Binder replacements at the surface of a clostridial HPt domain

The starting design is a 66-residue minibinder whose two helices lie across a largely helical face of the target, an HPt domain-containing protein from Clostridia.

Target sequence: MEEQEMNEALRKKLLGAGVDLDSALERFMGNEGLYLRFAGRFLEDRNYEELLKAMEKGDTKAAFAAAHTLKGVSGNLSFNCLYGRVAAVVEPLRCGDLEAARKLLPELSGAFEEIRAVLEELKI

Starting binder: NSPEEEEEEERRRKLTPQIKAIGKAINRLERMLREAEERGDKRRARKVRRLIEIAEKLLEIKLRQN

Computed backbone of the complex, before any changes:
């Protein structure tokens, strides 16, 4: 069972996308292959799409649930930039302020797209 | 930070030792798998792979907890 190892190019791309690799590898006990495997599974996480859908519909409760879960997953994977952007959206949603959350959504989307682009390279 | 945000951060902080424990178990199982494969012990390798799959499912659950 061979695991993908983290080469210098991938490391730089992950760092550039706002991943805290020191924290990630500490949490994953130095197992780079394990971390990359689980980070790659983030592409299958549907909470970002559910957040966008809920924000479009004006469904603040659904938006909060999706954003709250996305915050937890991004934190556990050490996606620090994304984590911060999601956390910023979660707080207005917690308070029922959908319009404030919508104003912050573009920055969240930008951070998410940066991570997604790097993780898609793992599949290629 | 709100009281809810502080509670969430504490819960996430408590998850890190659990994630590490599962990762440590997976590291040990991966060593056992390599040893079984080097010996040609197909039956043991199969058992260890199954244990790794179970451990990875547990890890996935912990990574998704709030």

The binder's first helix runs from target H68, K71 and R94, past target E26 and R27, to the target loop bearing M29 and N31. The second helix returns over a hydrophobic patch formed by target F28, L34 and F38, with target R37 and R41 at its rim. Every structure and every effect on binding here is a computer prediction, not a measurement.

1. Binder E5 lies against the similarly charged target E91, binder K24 rests on target M29, and binder K62 grazes target N76. What happens with E5R, K24M and K62Y? The mutant is strongly disfavored by the calculation. It has no reliable placement on the target, so the contacts cannot show which replacement is responsible.

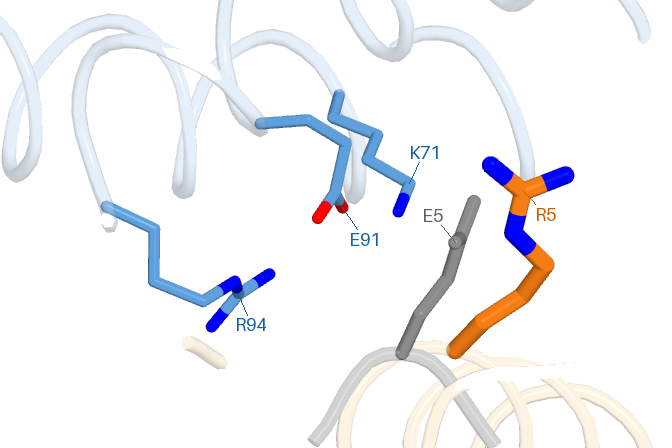
E5R beside target K71, E91 and R94, with the old side chain in gray, the new one in orange and target residues in blue. Here and below, any dashes link polar atoms that lie close in one sampled model; the text follows the consensus of the predictions, so the two can differ.

2. Binder E60 leans on target F38 and forms a salt bridge with target R41. How does E60F fare in the starting design? It is expected to reduce affinity sharply, and the binding arrangement becomes uncertain. Losing the salt bridge may be costly in this particular setting, though there are no dependable contacts to confirm it.

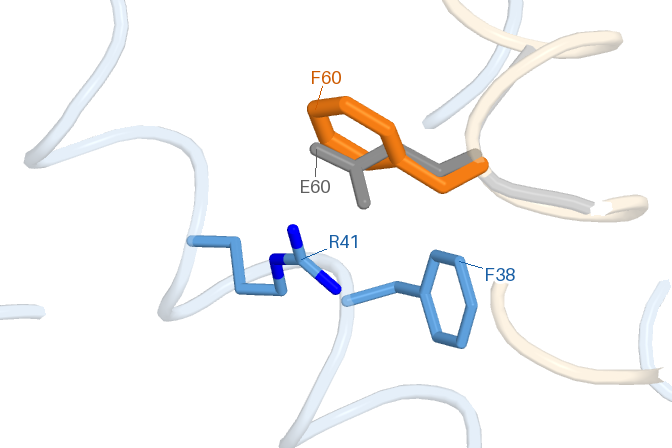
E60F with target F38 and R41.

3. Binder E8 bonds with target H68, K71 and R94, binder K20 pairs with target E26, and binder N27 hydrogen-bonds to target N31 and the target M29 backbone. What do E8Q, K20R and N27E do together? They are predicted to be very harmful, leaving the binder's position unresolved. Disturbing several polar anchors at once is a plausible cause.

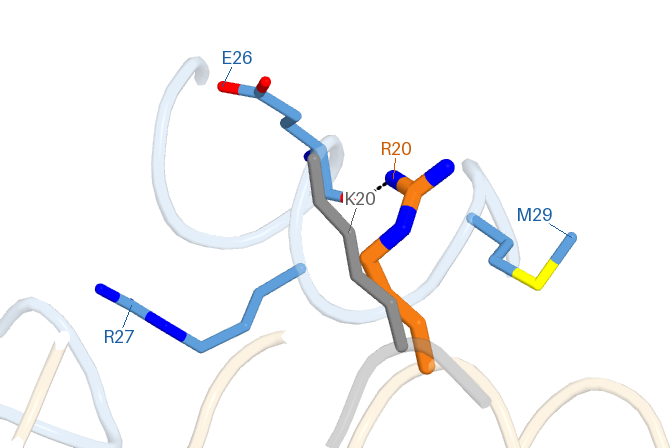
K20R near target E26, R27 and M29.

4. Binder R12 contacts target G75 and Y83, binder L15 brushes target N76, and binder I19 sits against target R27 and N76. What follows from R12A, L15F and I19L? This mutant is expected to be a much weaker binder. No trustworthy complex emerges; the combined changes in size and shape may spoil the fit of the first helix.

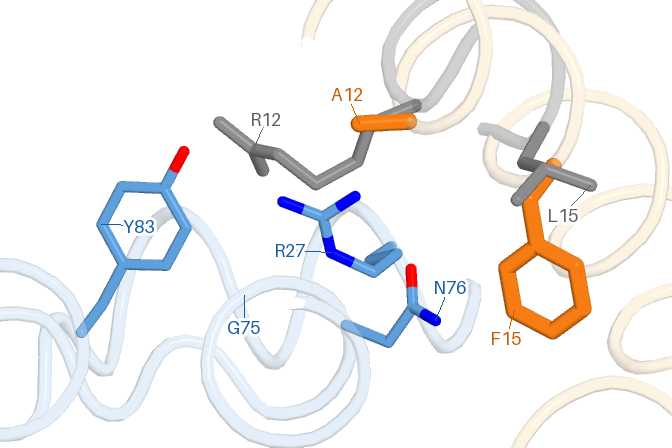
R12A and L15F with target R27, G75, N76 and Y83.

5. Binder L63 nestles against target F28, F38 and N76, with a backbone hydrogen bond to the last. What is the effect of L63D? The calculation heavily disfavors it and cannot place the binder with confidence. A carboxylate beside two aromatic rings would probably give up water without gaining a compensating partner.

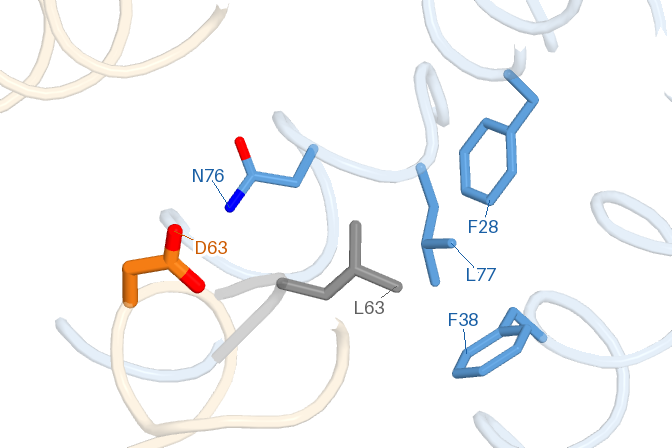
L63D, overlaid on the earlier design's pose, with target F28, F38, N76 and L77.

6. Binder E8 forms salt bridges with target K71 and R94, binder K20 forms one with target E26, and binder N66 hydrogen-bonds to target H68. How does a mutant with E8H, K20H and N66L compare? It is expected to be a weaker binder. Binder H8 only skims target H68, binder H20 rests on target M29, and binder L66 meets target N76. The missing salt bridges likely matter, and binder R12 and I19 lose packing too.

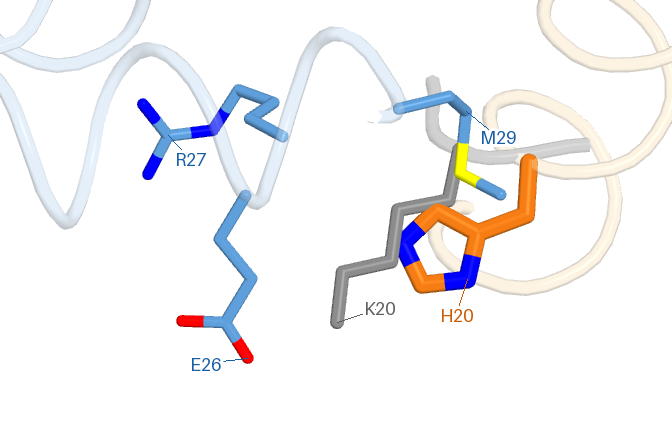
K20H beside target E26, R27 and M29.

7. Binder K24 touches target M29, binder I26 touches target L34, and binder E30 bonds with target N31 and R37. What comes of K24V, I26L and E30R? A large loss of affinity is predicted, with no settled binding arrangement. Binder R30 might repel target R37, but its effect cannot be separated from those of the other replacements.

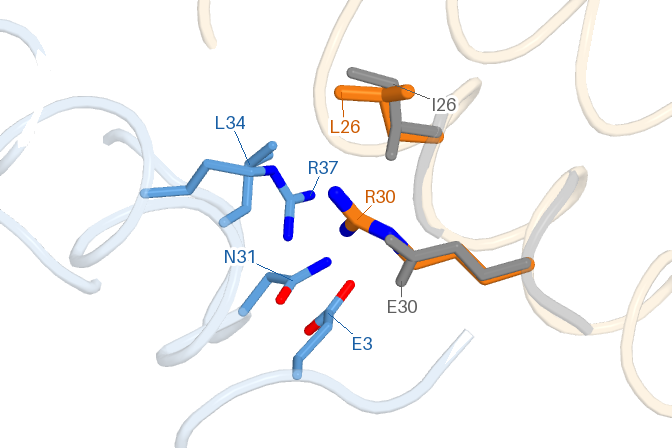
E30R and I26L, overlaid on the earlier design's pose, with target E3, N31, L34 and R37.

8. Binder G23, in the first helix, makes only glancing contact with target M29 and L34. What does G23A do? It is expected to enhance affinity, and the mutant replaces the starting sequence as the best design so far. The new methyl group fits against target F28 and M29. It probably fills a small hydrophobic gap, and alanine may also steady the helix better than glycine.

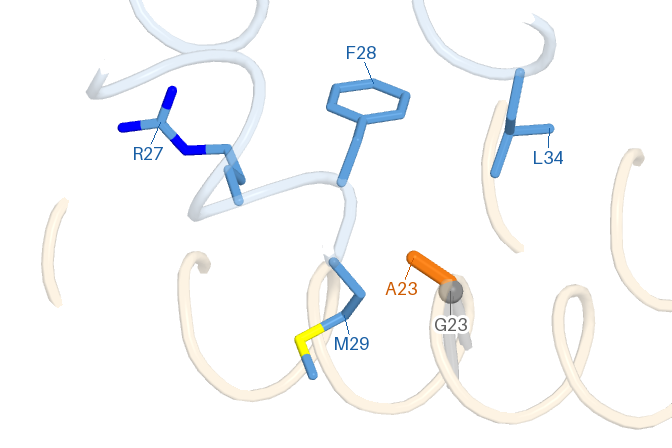
G23A among target R27, F28, M29 and L34.

9. Binder Q65, in the terminal loop, has no lasting contact with the target. How does Q65M compare with the best design so far? It is predicted to be harmless but no help, and is not kept. The methionine just reaches target G72 and N76, apparently burying too little surface to matter.

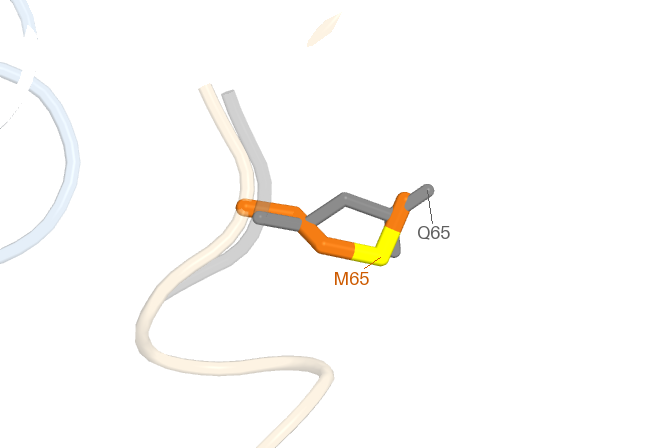
Q65M, with no target residue near enough to draw.

10. In the G23A design, binder R64 forms a salt bridge with target D45 and lies against target V73. What happens with R64H? Predicted affinity is about unchanged, and arginine stays. Histidine still contacts target V73 and hydrogen-bonds to target D45, which may make up for the lost charge pair.

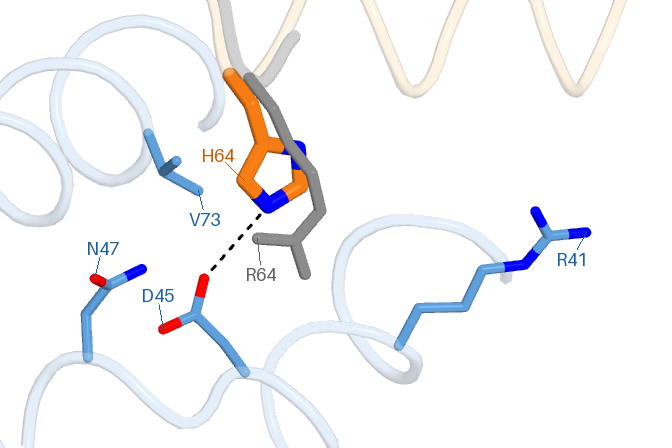
R64H with target R41, D45, N47 and V73.

11. Binder L63 now contacts target L77 as well as target F28, F38 and N76. How does L63Q fare? It is predicted to be very harmful. Glutamine retains target F38 and N76, including the backbone hydrogen bond, but loses target F28 and L77; distant contacts with target E91 also disappear. Together with L63D, this suggests that the site needs a hydrophobic side chain and tolerates even an uncharged polar one poorly.

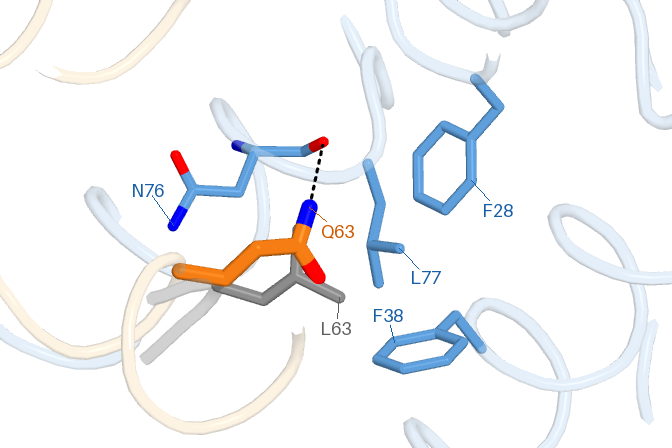
L63Q with target F28, F38, N76 and L77.

12. Binder E38 and Q65 have no regular target partners, while binder N66 rests on target H68. What do E38R, Q65M and N66S change? The calculation shows no real preference, so none is carried forward. Binder R38 stays clear of the target, binder M65 gains a backbone hydrogen bond to target N76, and binder S66 brushes target H68 and G72. Binder T16 loses its hydrogen bond to target R27, so small gains and losses may cancel.

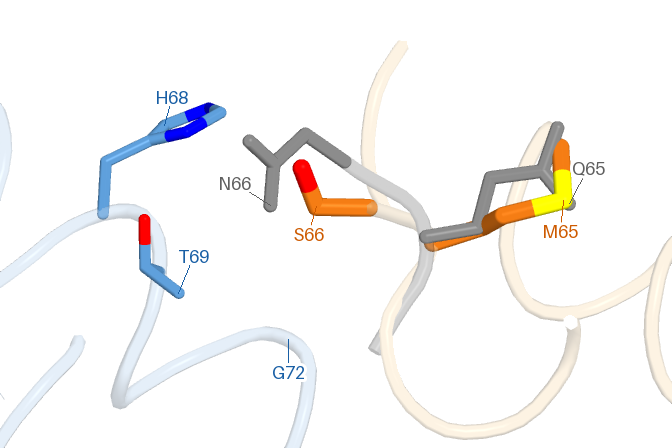
N66S and Q65M near target H68, T69 and G72.

13. Binder E30 has a hydrogen bond to target N31 and a salt bridge to target R37. What is the result of E30Q? It is predicted to be neutral and is not adopted. Glutamine keeps the hydrogen bond without the salt bridge, suggesting that a negative charge is dispensable here.

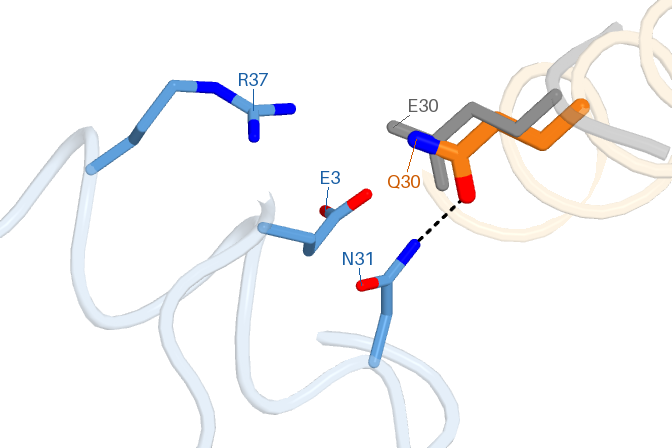
E30Q with target E3, N31 and R37.

14. Binder T16 hydrogen-bonds to target R27, while binder E60 and R64 form salt bridges with target R41 and D45, respectively. What happens with T16E, E60F and R64H? The combination is favored by the calculation, and all three join G23A in the best design so far. Binder E16 forms a salt bridge with target R27, binder F60 lies against target F38 and R41, and binder H64 touches target V73. The new charge pair and aromatic packing may outweigh the losses, which include the bridge from binder E56 to target R41. No single replacement can take the credit. E60F alone is strongly disfavored in the starting design, so its effect seems to depend on the surrounding sequence.

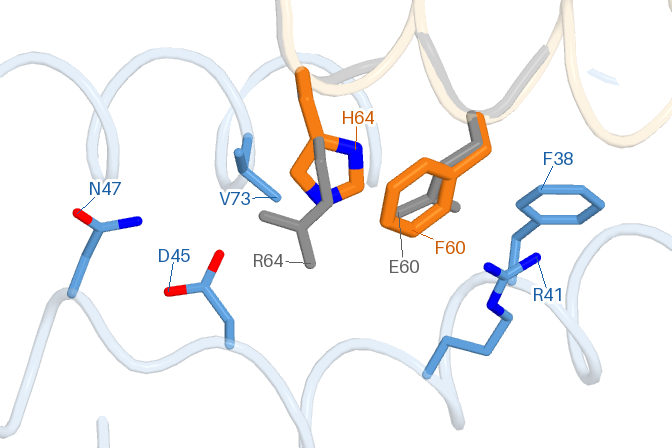
R64H and E60F with target F38, R41, D45, N47 and V73.

15. Binder R12 rests on target Y83, binder E30 bonds with target N31 and R37 near the acidic target E3, and binder N66 touches target H68. How do R12Q, E30Q and N66S compare? Little change in affinity is expected, and they are not retained. Binder Q30 hydrogen-bonds to target E3 and N31 and meets target M1, while binder Q12 and S66 make only faint contacts. Binder E4 gains a salt bridge to target R94, but overall the exchange appears even.

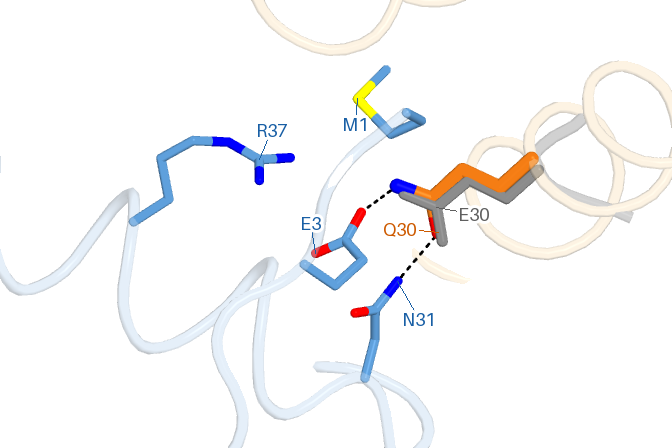
E30Q beside target M1, E3, N31 and R37.

16. Binder Q65 now grazes target N76. What does Q65M do in this setting? The calculation neither favors nor disfavors it, so glutamine remains. Methionine makes the same light contact, consistent with a position at the fringe of the interface.

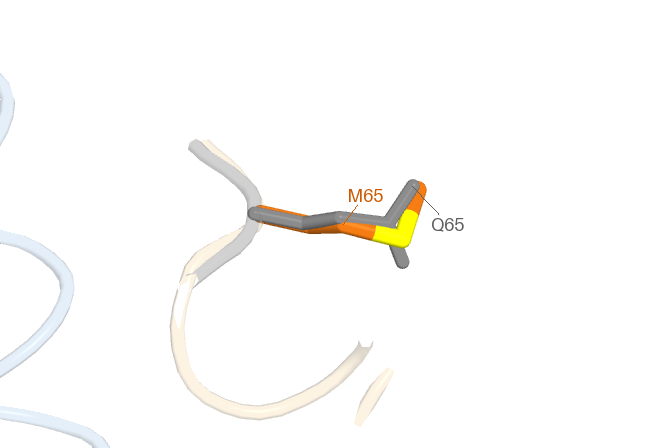
Q65M, without any target residue within drawing distance.

17. Binder N27 hydrogen-bonds to target N31 and to the backbone of target M29. What follows from N27D? It is expected to reduce affinity. Aspartate keeps only the bond to target N31, and packing is lost between binder A23 and target M29 and between binder E56 and target L34. The likely reason is that an amide can donate a hydrogen bond to a backbone carbonyl, whereas a carboxylate cannot.

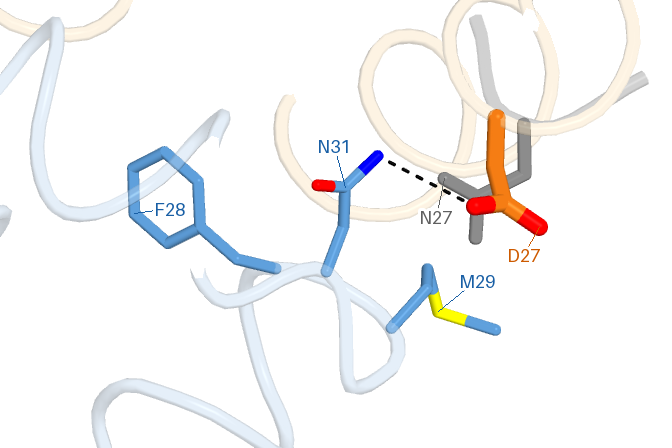
N27D with target F28, M29 and N31.

18. Binder R12 contacts target Y83, binder Q65 skims target N76, and binder N66 leans on target H68. What is the effect of R12Q, Q65M and N66S? The mutant is expected to bind about as well as the best design so far, which stays unchanged. Binder Q12 hydrogen-bonds to target N76 and binder S66 to target H68, while binder M65 remains peripheral. These bonds may simply offset the lost packing against target Y83.

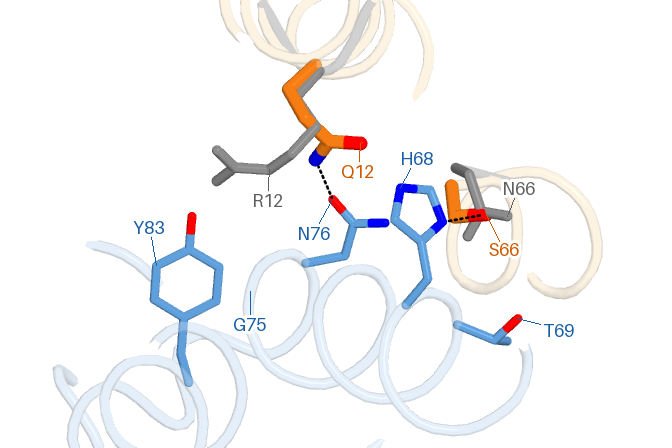
N66S and R12Q with target H68, T69, G75, N76 and Y83.

19. Binder N66 sits against target H68. How does N66S fare alone? It is predicted to be harmless, with no gain, and is not kept. Serine only brushes target H68 and T69, suggesting that the asparagine's packing contributes little.

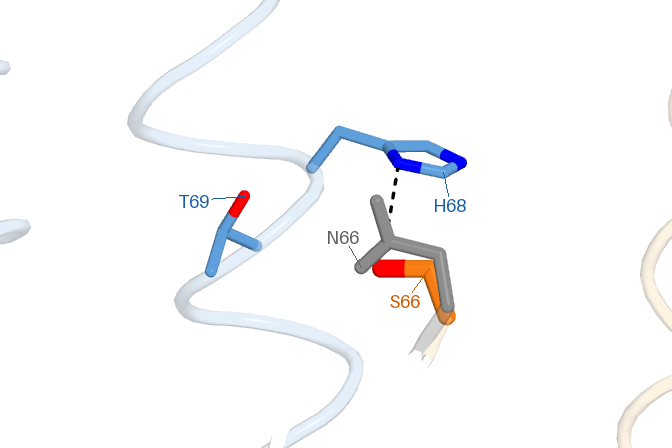
N66S near target H68 and T69.

The best design overall is mutant 14, carrying T16E, G23A, E60F and R64H. Its interface is modelled with confidence, and it is expected to be a much stronger binder than the starting design.

Final binder: NSPEEEEEEERRRKLEPQIKAIAKAINRLERMLREAEERGDKRRARKVRRLIEIAEKLLFIKLHQN

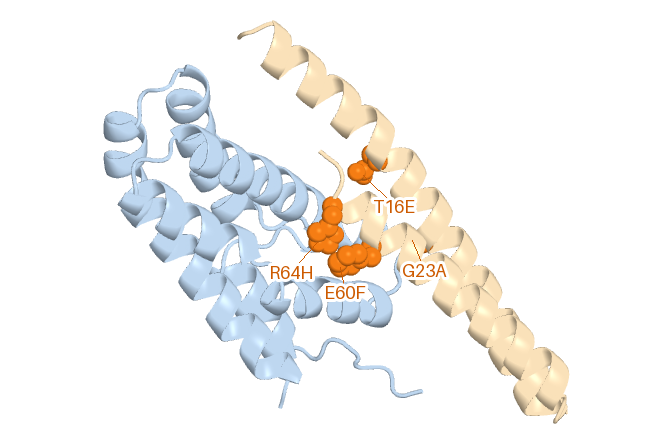
The whole final complex, with the target in pale blue, the binder in pale orange and side chains that differ from the start as orange spheres.

Against this target, the predictions favor a hydrophobic center bordered by matched polar groups. At the center, they favor leucine at binder position 63 against target F28 and F38, and alanine over glycine at binder position 23 against target F28 and M29. Binder I26 and L59 add cover over target L34. Binder position 27 appears to need a hydrogen-bond donor such as asparagine for the target M29 backbone.

Around that center, the favored design pairs binder E8 with target K71 and R94, binder E16 with target R27, and binder K20 with target E26, although these positions are changed only in combinations. Phenylalanine at binder position 60, beside target F38 and R41, is favored only in the company of G23A, T16E and R64H.

The predictions are more permissive at binder positions 12 and 30, which accept glutamine, and at 64, 65 and 66, which accept histidine, methionine and serine, respectively. They argue against a polar residue at binder position 63, an acid at 27, and removing the charge pairs at 8 and 20 together. Less certainly, they also argue against a positive charge at binder position 30, facing target R37.